# Designing a minibinder against a bacterial DUF6883 domain

The target was a bacterial DUF6883 domain-containing protein.

Target sequence: MKLPAAERAVIESAKIRDYLLSTSHPVGRFKAPFFASLGYTSANWHRLEADLRDLAISGDTEPGHDSPYGQKYEIRGTLKSPSGKLAEVVTIWIILFGGDVPQFVTAFPGETT

Its binding site spanned a helical region, a neighboring set of strands and the loops around them. The binder was a helical miniprotein of 63 residues.

Starting binder: QRLEDFSADEWERLLNRIFEEAGSDEALSRGLSRYVPLYMRNPAFMRGFNRALRRNSDYLIHR

Computed backbone of the complex, before any changes:
Amino acid sequence: MKLPAAERAVIESAKIRDYLLSTSHPVGRFKAPFFASLGYTSANWHRLEADLRDLAISGDTEPGHDSPYGQKYEIRGTLKSPSGKLAEVVTIWIILFGGDVPQFVTAFPGETT
Amino acid sequence: QRLEDFSADEWERLLNRIFEEAGSDEALSRGLSRYVPLYMRNPAFMRGFNRALRRNSDYLIHR
């Protein structure tokens, strides 16, 4: 299936700069080395945002875990990274109850389930 | 049971407790730092960690 309203998806810049690429975020700091190994940096953080938007539009989407805050979606796909490496990722999005566009929650390596 | 022999399900349960019992971002980071640097190359650990992130992703909606 496709992510509802994917072309209007919201990715807060802080989710890229201060979470996925952050060396100090309580959770993100353990994932930042993965994205760094692909060539994503603070200087080119817009590239990661763009690649996640492209994944949201074209990726294979399934409903996510139940949440009291909204409907979650999981999207698996391949990033064609700045380093030239291909990486499988899983991304999580939520459409908050009362809202109508998905917003980005997190991403992590999707090698296996 | 040795931690290196944990299944993905066992890792997920351990990591879920860390998320559930943390009362602050600092406590969460400290709890995860006990395991992630040591086991991040272990496939069962990474599957369990990713499952725990999925289950606890509501934590990340506003952070």

All structures were computer models, and every outcome was calculated from them, not measured. Each round changed the working design, the best binder so far, and was compared with it.

## The second helix and the C-terminal end

Round 1 changed binder valine 36 to isoleucine and arginine 63 to lysine. Val36 had rested on target Phe30, and Arg63 had made a backbone hydrogen bond with target Lys15. Predicted affinity was about the same, and the working design stood. Ile36 still met Phe30, while Lys63 only grazed Lys15.

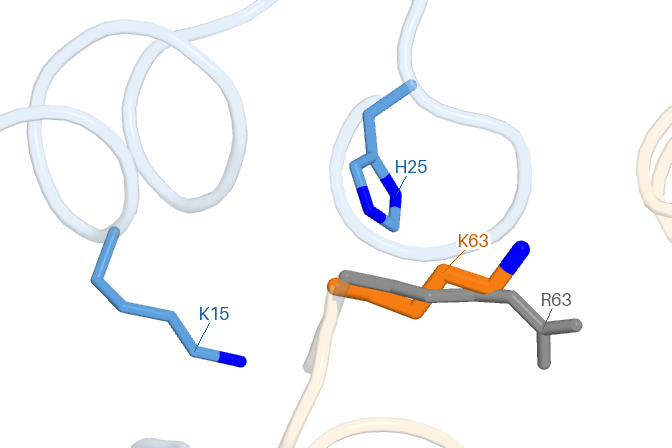
Arginine 63 to lysine near target Lys15 and His25, with the old side chain gray, the new one orange and target residues blue. Only one of the repeated predictions is pictured each time, with dashes for its possible hydrogen bonds; the text follows the consensus of the predictions, so the two can differ.

Round 2 changed isoleucine 61 to leucine, where the binder lay against target Tyr69, Ile94 and Val105. The calculation had no real preference, so Ile61 stayed. Leucine reached the same residues, suggesting that this hydrophobic patch accepted either shape.

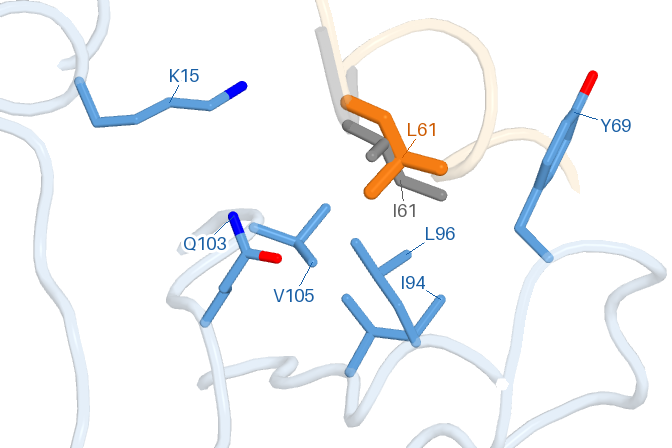
Isoleucine 61 to leucine among target Tyr69, Ile94 and Val105.

## The third helix and the target's strands

Round 3 changed arginine 54 to histidine and histidine 62 to phenylalanine. Arg54 had packed against target His65, Glu74, Ile92 and Phe108, forming a salt bridge with Glu74 but lying near positively charged Arg76. His62 had no stable contact. Predicted affinity was higher, and both changes entered the working design. His54 kept the packing and hydrogen-bonded to Glu74, while Phe62 met target Tyr69. Relief of charge repulsion, added aromatic packing or both could have helped.

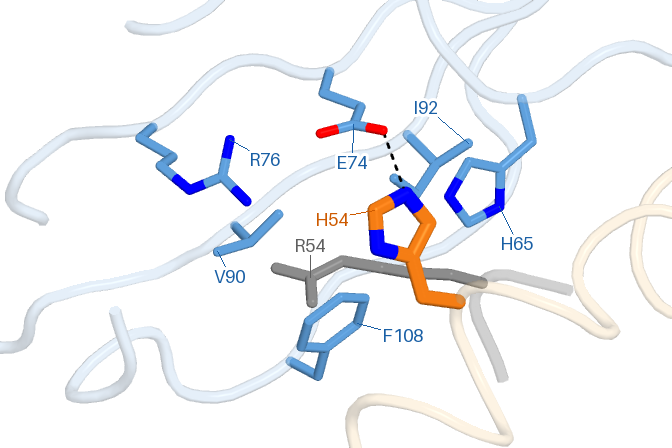
Arginine 54 to histidine near target His65, Glu74, Arg76 and Phe108.

Round 4 changed asparagine 50 to histidine and isoleucine 61 to glycine. Asn50 had touched target Phe108, and Ile61 the patch around target Ile94. The calculation strongly disfavored the pair, which was dropped. No reliable bound arrangement emerged. Glycine removes a hydrophobic side chain and tends to destabilize helices, but His50 could also have been responsible.

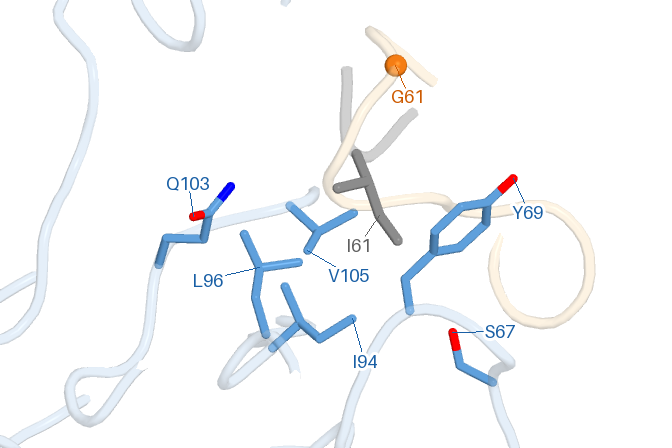
Isoleucine 61 to glycine, overlaid on the earlier pose near target Tyr69, Ile94 and Val105.

## Around target Val27 and Phe30

Round 5 changed valine 36, the binder residue resting on target Phe30, to proline. Predicted affinity hardly moved, and valine was retained. Pro36 had no lasting contact, but binder Met40 gained packing on target Phe30 and Pro33 as contacts near Pro26 disappeared. The helix may have shifted, trading some contacts for others.

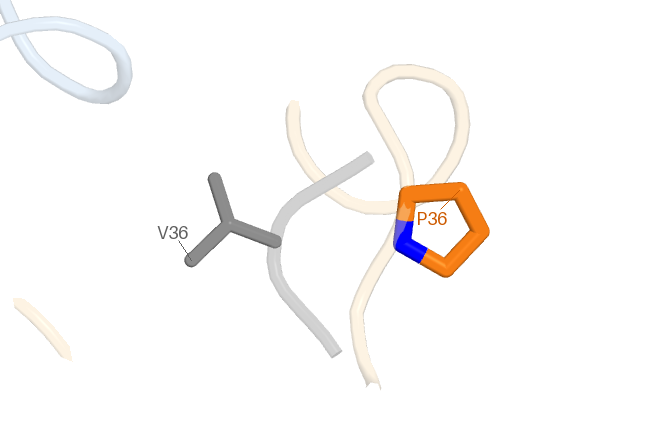
Valine 36 to proline, with the old binder overlaid on the new pose and no target residue close enough to draw.

Round 6 changed phenylalanine 19 to tryptophan in the first helix, where it had touched target Val27. The calculation favored this change, and it was carried forward. Trp19 still met Val27, and binder Leu53 gained contact with target Phe108, although binder Phe49 and Leu60 each gave up some packing. The larger ring may have seated the helices better.

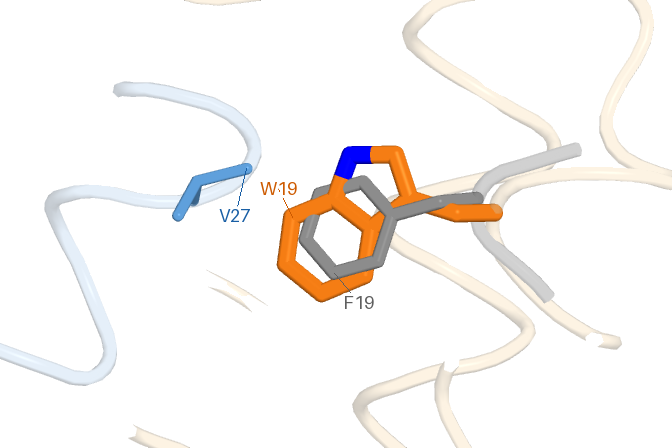
Phenylalanine 19 to tryptophan beside target Val27.

## Along the third helix

Round 7 changed methionine 46, which had no persistent target contact, to arginine. Predicted affinity was much higher, and Arg46 joined the working design. It made no persistent contact either. Elsewhere, binder Ser29 and Ser33 gained hydrogen bonds to target Arg29 and binder Tyr35 met target Phe30, while binder Asp25 and Leu28 lost their packing. The effect appeared indirect, and the contacts did not reveal its cause.

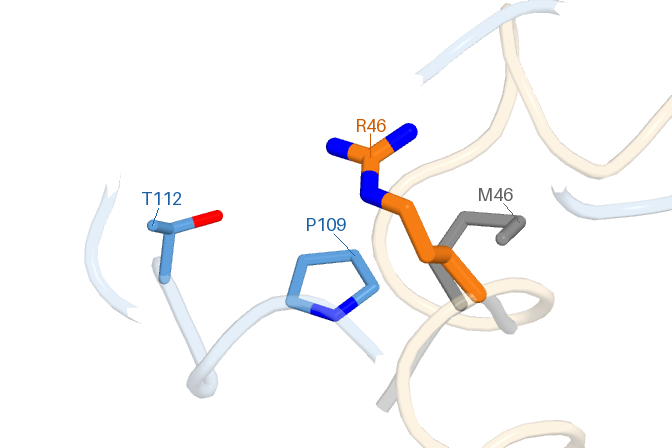
Methionine 46 to arginine near target Pro109 and Thr112.

Round 8 changed serine 57, a hydrogen-bond partner of target Lys72, to leucine. Predicted affinity was much lower, so serine stayed. Leu57 packed against Lys72 and Ile92 but could not replace the hydrogen bond. Binder Asn50 also lost its bond to the target's Pro109 backbone, and binder Arg51 its salt bridge with target Glu111. The bulkier side chain probably displaced the helix.

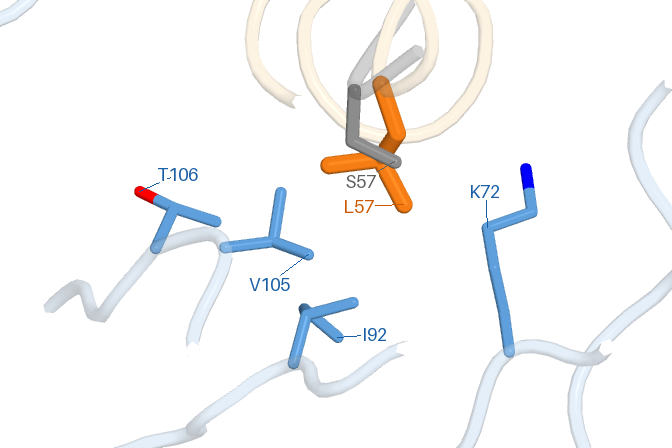
Serine 57 to leucine near target Lys72 and Ile92.

Round 9 changed histidine 54 to tyrosine. The histidine had packed against target His65, Glu74 and Phe108 and hydrogen-bonded to Glu74. The calculation rated the two about equally, leaving His54 in place. Tyr54 kept those interactions, reached Ile92 and bonded to the His65 backbone, but packing lost by binder Leu53 and Ile61 may have offset the gains.

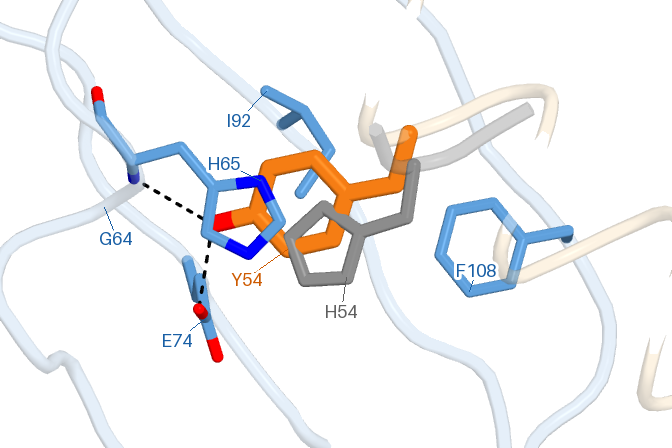
Histidine 54 to tyrosine among target His65, Glu74, Ile92 and Phe108.

Round 10 changed leucine 60 to threonine. Leu60 had lain against target Tyr19 and Thr106, with a backbone hydrogen bond to Lys15. Predicted affinity was lower, and the change was discarded. Thr60 held no steady contact, and binder Arg51, His54 and Ile61 also lost interactions. Threonine, shorter and less suited to a helix, probably anchored this end poorly.

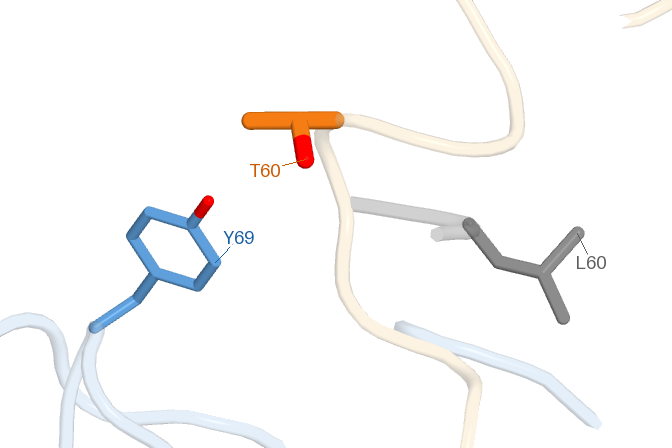
Leucine 60 to threonine near target Tyr69, with the old binder overlaid on the new pose.

Round 11 changed phenylalanine 45, which touched target Phe30, to leucine. Predicted affinity was essentially unchanged, and Phe45 remained. Leu45 made no stable contact, suggesting that this particular ring contact was dispensable.

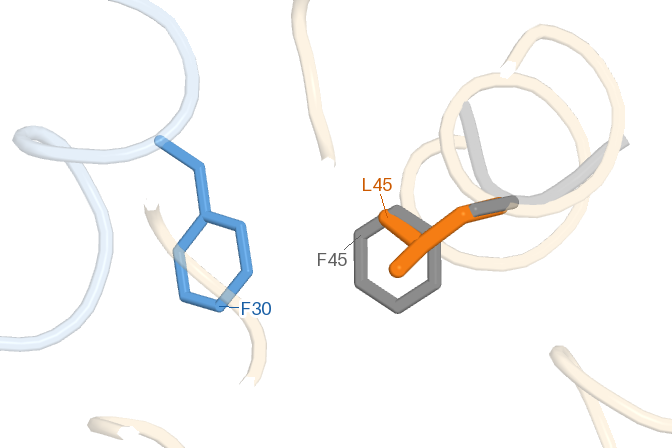
Phenylalanine 45 to leucine beside target Phe30.

Round 12 changed histidine 54, bonded to target Glu74 beside His65 and Phe108, to asparagine. The calculation favored neither, so histidine was kept. Asn54 preserved the Glu74 hydrogen bond and packed against His65, Ile92 and Phe108. Together with the tyrosine result, this suggested that hydrogen bonding mattered more here than size.

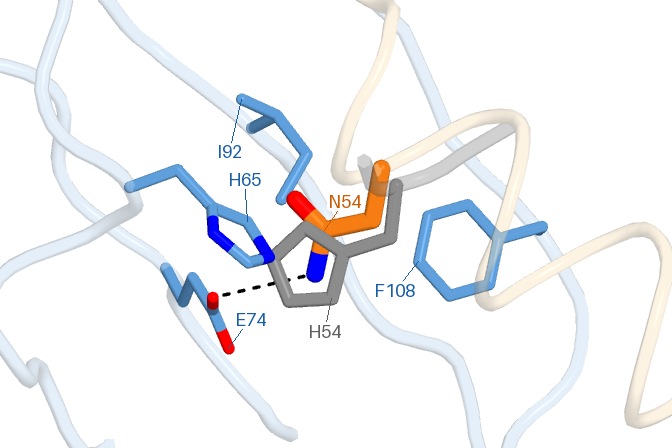
Histidine 54 to asparagine among target His65, Glu74, Ile92 and Phe108.

## The face over target Arg29, Phe30 and Lys31

Round 13 changed leucine 32, another binder residue against target Phe30, to isoleucine. Predicted affinity held about level, and the working design was left alone. Ile32 maintained the packing. Binder Ser33, Tyr35 and Asn50 lost contacts at little apparent cost, so those interactions did not seem essential.

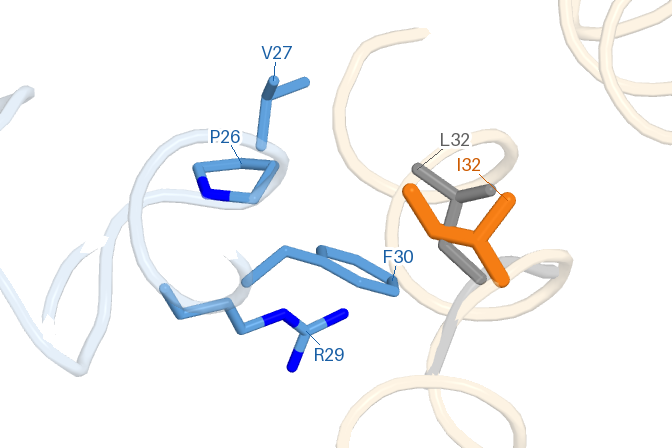
Leucine 32 to isoleucine near target Val27, Arg29 and Phe30.

Round 14 changed tyrosine 39 to asparagine. Tyr39 had packed against target Phe30 and Lys31. This was heavily disfavored by the calculation and was not adopted. Asn39 had no lasting contact, and the second helix's contacts shifted toward target Pro26 and Val27. A short amide probably could not replace a broad ring against phenylalanine and the hydrocarbon stem of lysine.

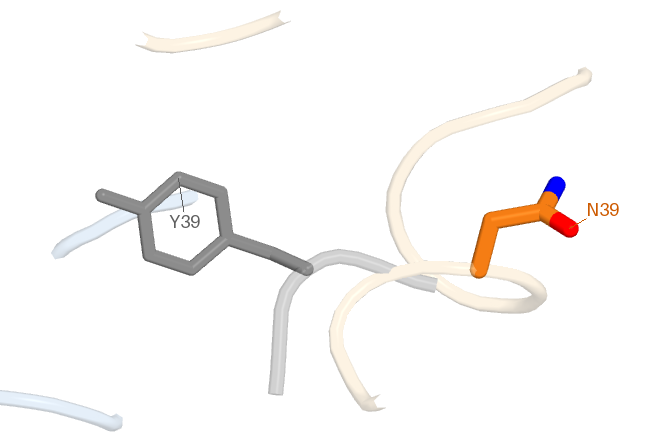
Tyrosine 39 to asparagine, with the old binder overlaid on the new pose and no target residue near enough to show.

Round 15 changed phenylalanine 45 to leucine and phenylalanine 49 to threonine. Both rings had touched target Phe30. Predicted affinity was lower, and neither change was kept. Thr49 still reached Phe30, while Leu45 only brushed it. Because Leu45 alone had been neutral, the loss pointed to the small, polar Thr49, alone or in combination.

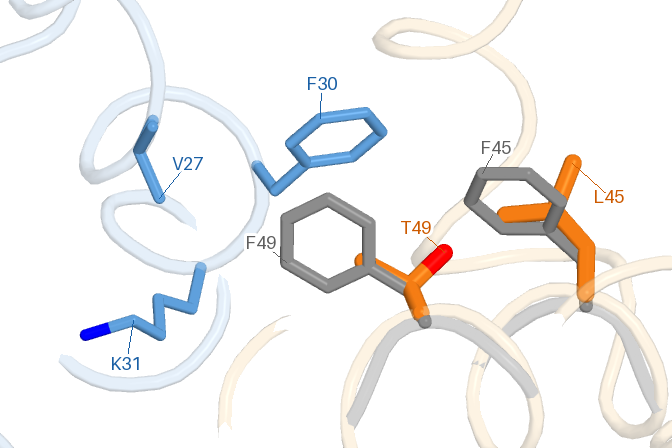
Phenylalanine 49 to threonine and phenylalanine 45 to leucine near target Val27, Phe30 and Lys31.

Round 16 changed phenylalanine 49 to arginine, replacing a ring that lay on target Phe30. The calculation strongly disfavored it, and Phe49 stayed. Arg49 left Phe30 and made only glancing contact with target Pro109. A flexible, charged side chain was probably a poor match for this hydrophobic spot.

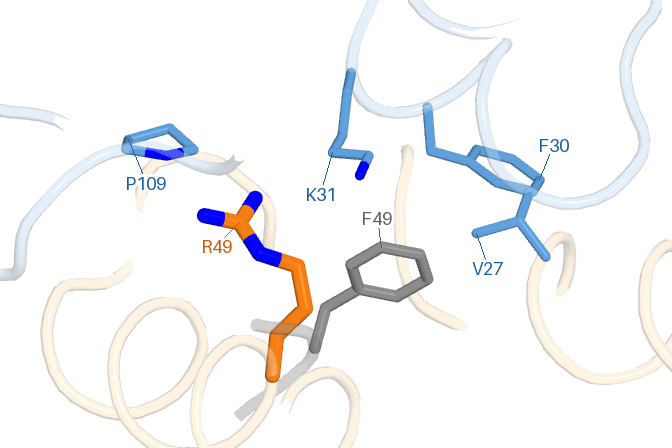
Phenylalanine 49 to arginine near target Phe30, Lys31 and Pro109.

Round 17 changed phenylalanine 45 to tyrosine and phenylalanine 49 to leucine, both contacts of target Phe30. Predicted affinity was far lower, and the pair was set aside. Leu49 still touched Phe30, but Tyr45 had no stable contact. The result fitted a preference for a ring at 49, although the new hydroxyl at 45 could also have been costly.

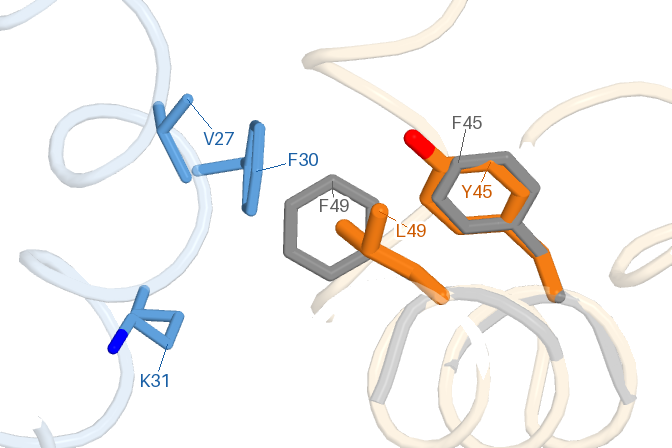
Phenylalanine 49 to leucine and phenylalanine 45 to tyrosine near target Val27, Phe30 and Lys31.

Round 18 changed valine 36 to tyrosine and arginine 51 to methionine. Val36 had packed against target Arg29 and Phe30, and Arg51 had formed a salt bridge with target Glu111. The calculation disfavored the pair by a wide margin, and the working design stood. Tyr36 kept its packing, but Met51 lost touch with the target, and binder Ser29 and Ser33 lost their hydrogen bonds to Arg29. Crowding by tyrosine and loss of the salt bridge were both plausible causes.

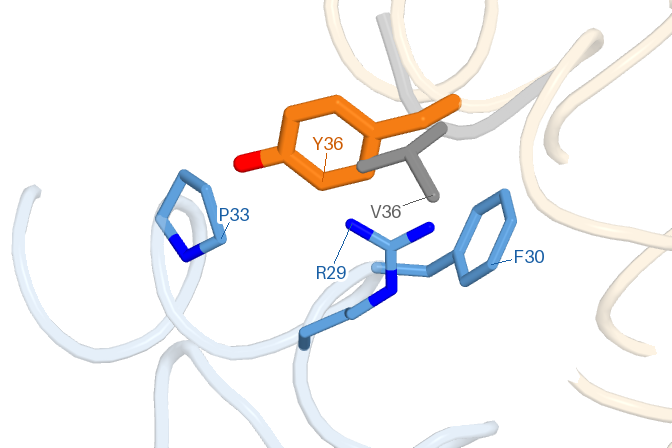
Valine 36 to tyrosine near target Arg29, Phe30 and Pro33.

## The whole interface

The best design overall came from round 7 and carried Trp19, Arg46, His54 and Phe62. Its interface was modelled with confidence, and its predicted affinity was much higher than that of the starting binder.

Final binder: QRLEDFSADEWERLLNRIWEEAGSDEALSRGLSRYVPLYMRNPAFRRGFNRALHRNSDYLIFR

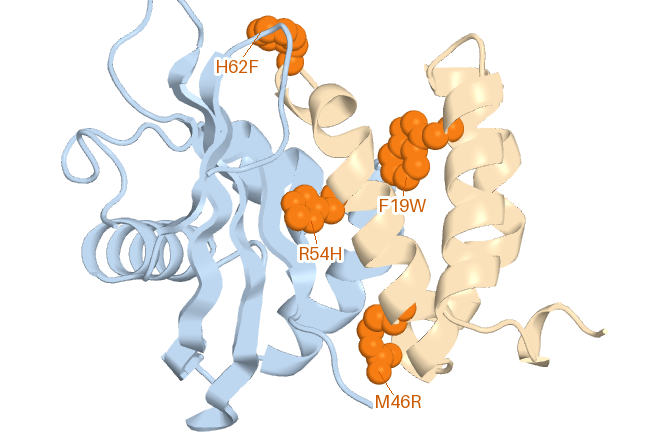
The final complex, with the target pale blue, the binder pale orange and side chains that differ from the start as orange spheres.

The predictions favored aromatic cover around target Phe30, especially from binder Tyr39 and Phe49, with Trp19 against target Val27. Binder positions 32, 36 and 45 tolerated some substitutions. Arg46 was strongly favored despite having no steady target contact.

Along the third helix, the calculation favored small, polar Ser57 beside target Lys72 and hydrophobic Leu60 against target Tyr19 and Thr106. Binder position 61 accepted isoleucine or leucine near target Ile94. Position 54 accepted histidine, tyrosine or asparagine, each bonding to target Glu74, and histidine was favored over arginine when introduced together with Phe62.

The predictions argued against small polar replacements at binder positions 39, 49 and 60, arginine at 49 and hydrophobic bulk at 57. Glycine at 61, histidine at 50, tyrosine at 36 or 45, leucine at 49 and loss of the Arg51 salt bridge also warranted caution, though those substitutions were tested only in pairs.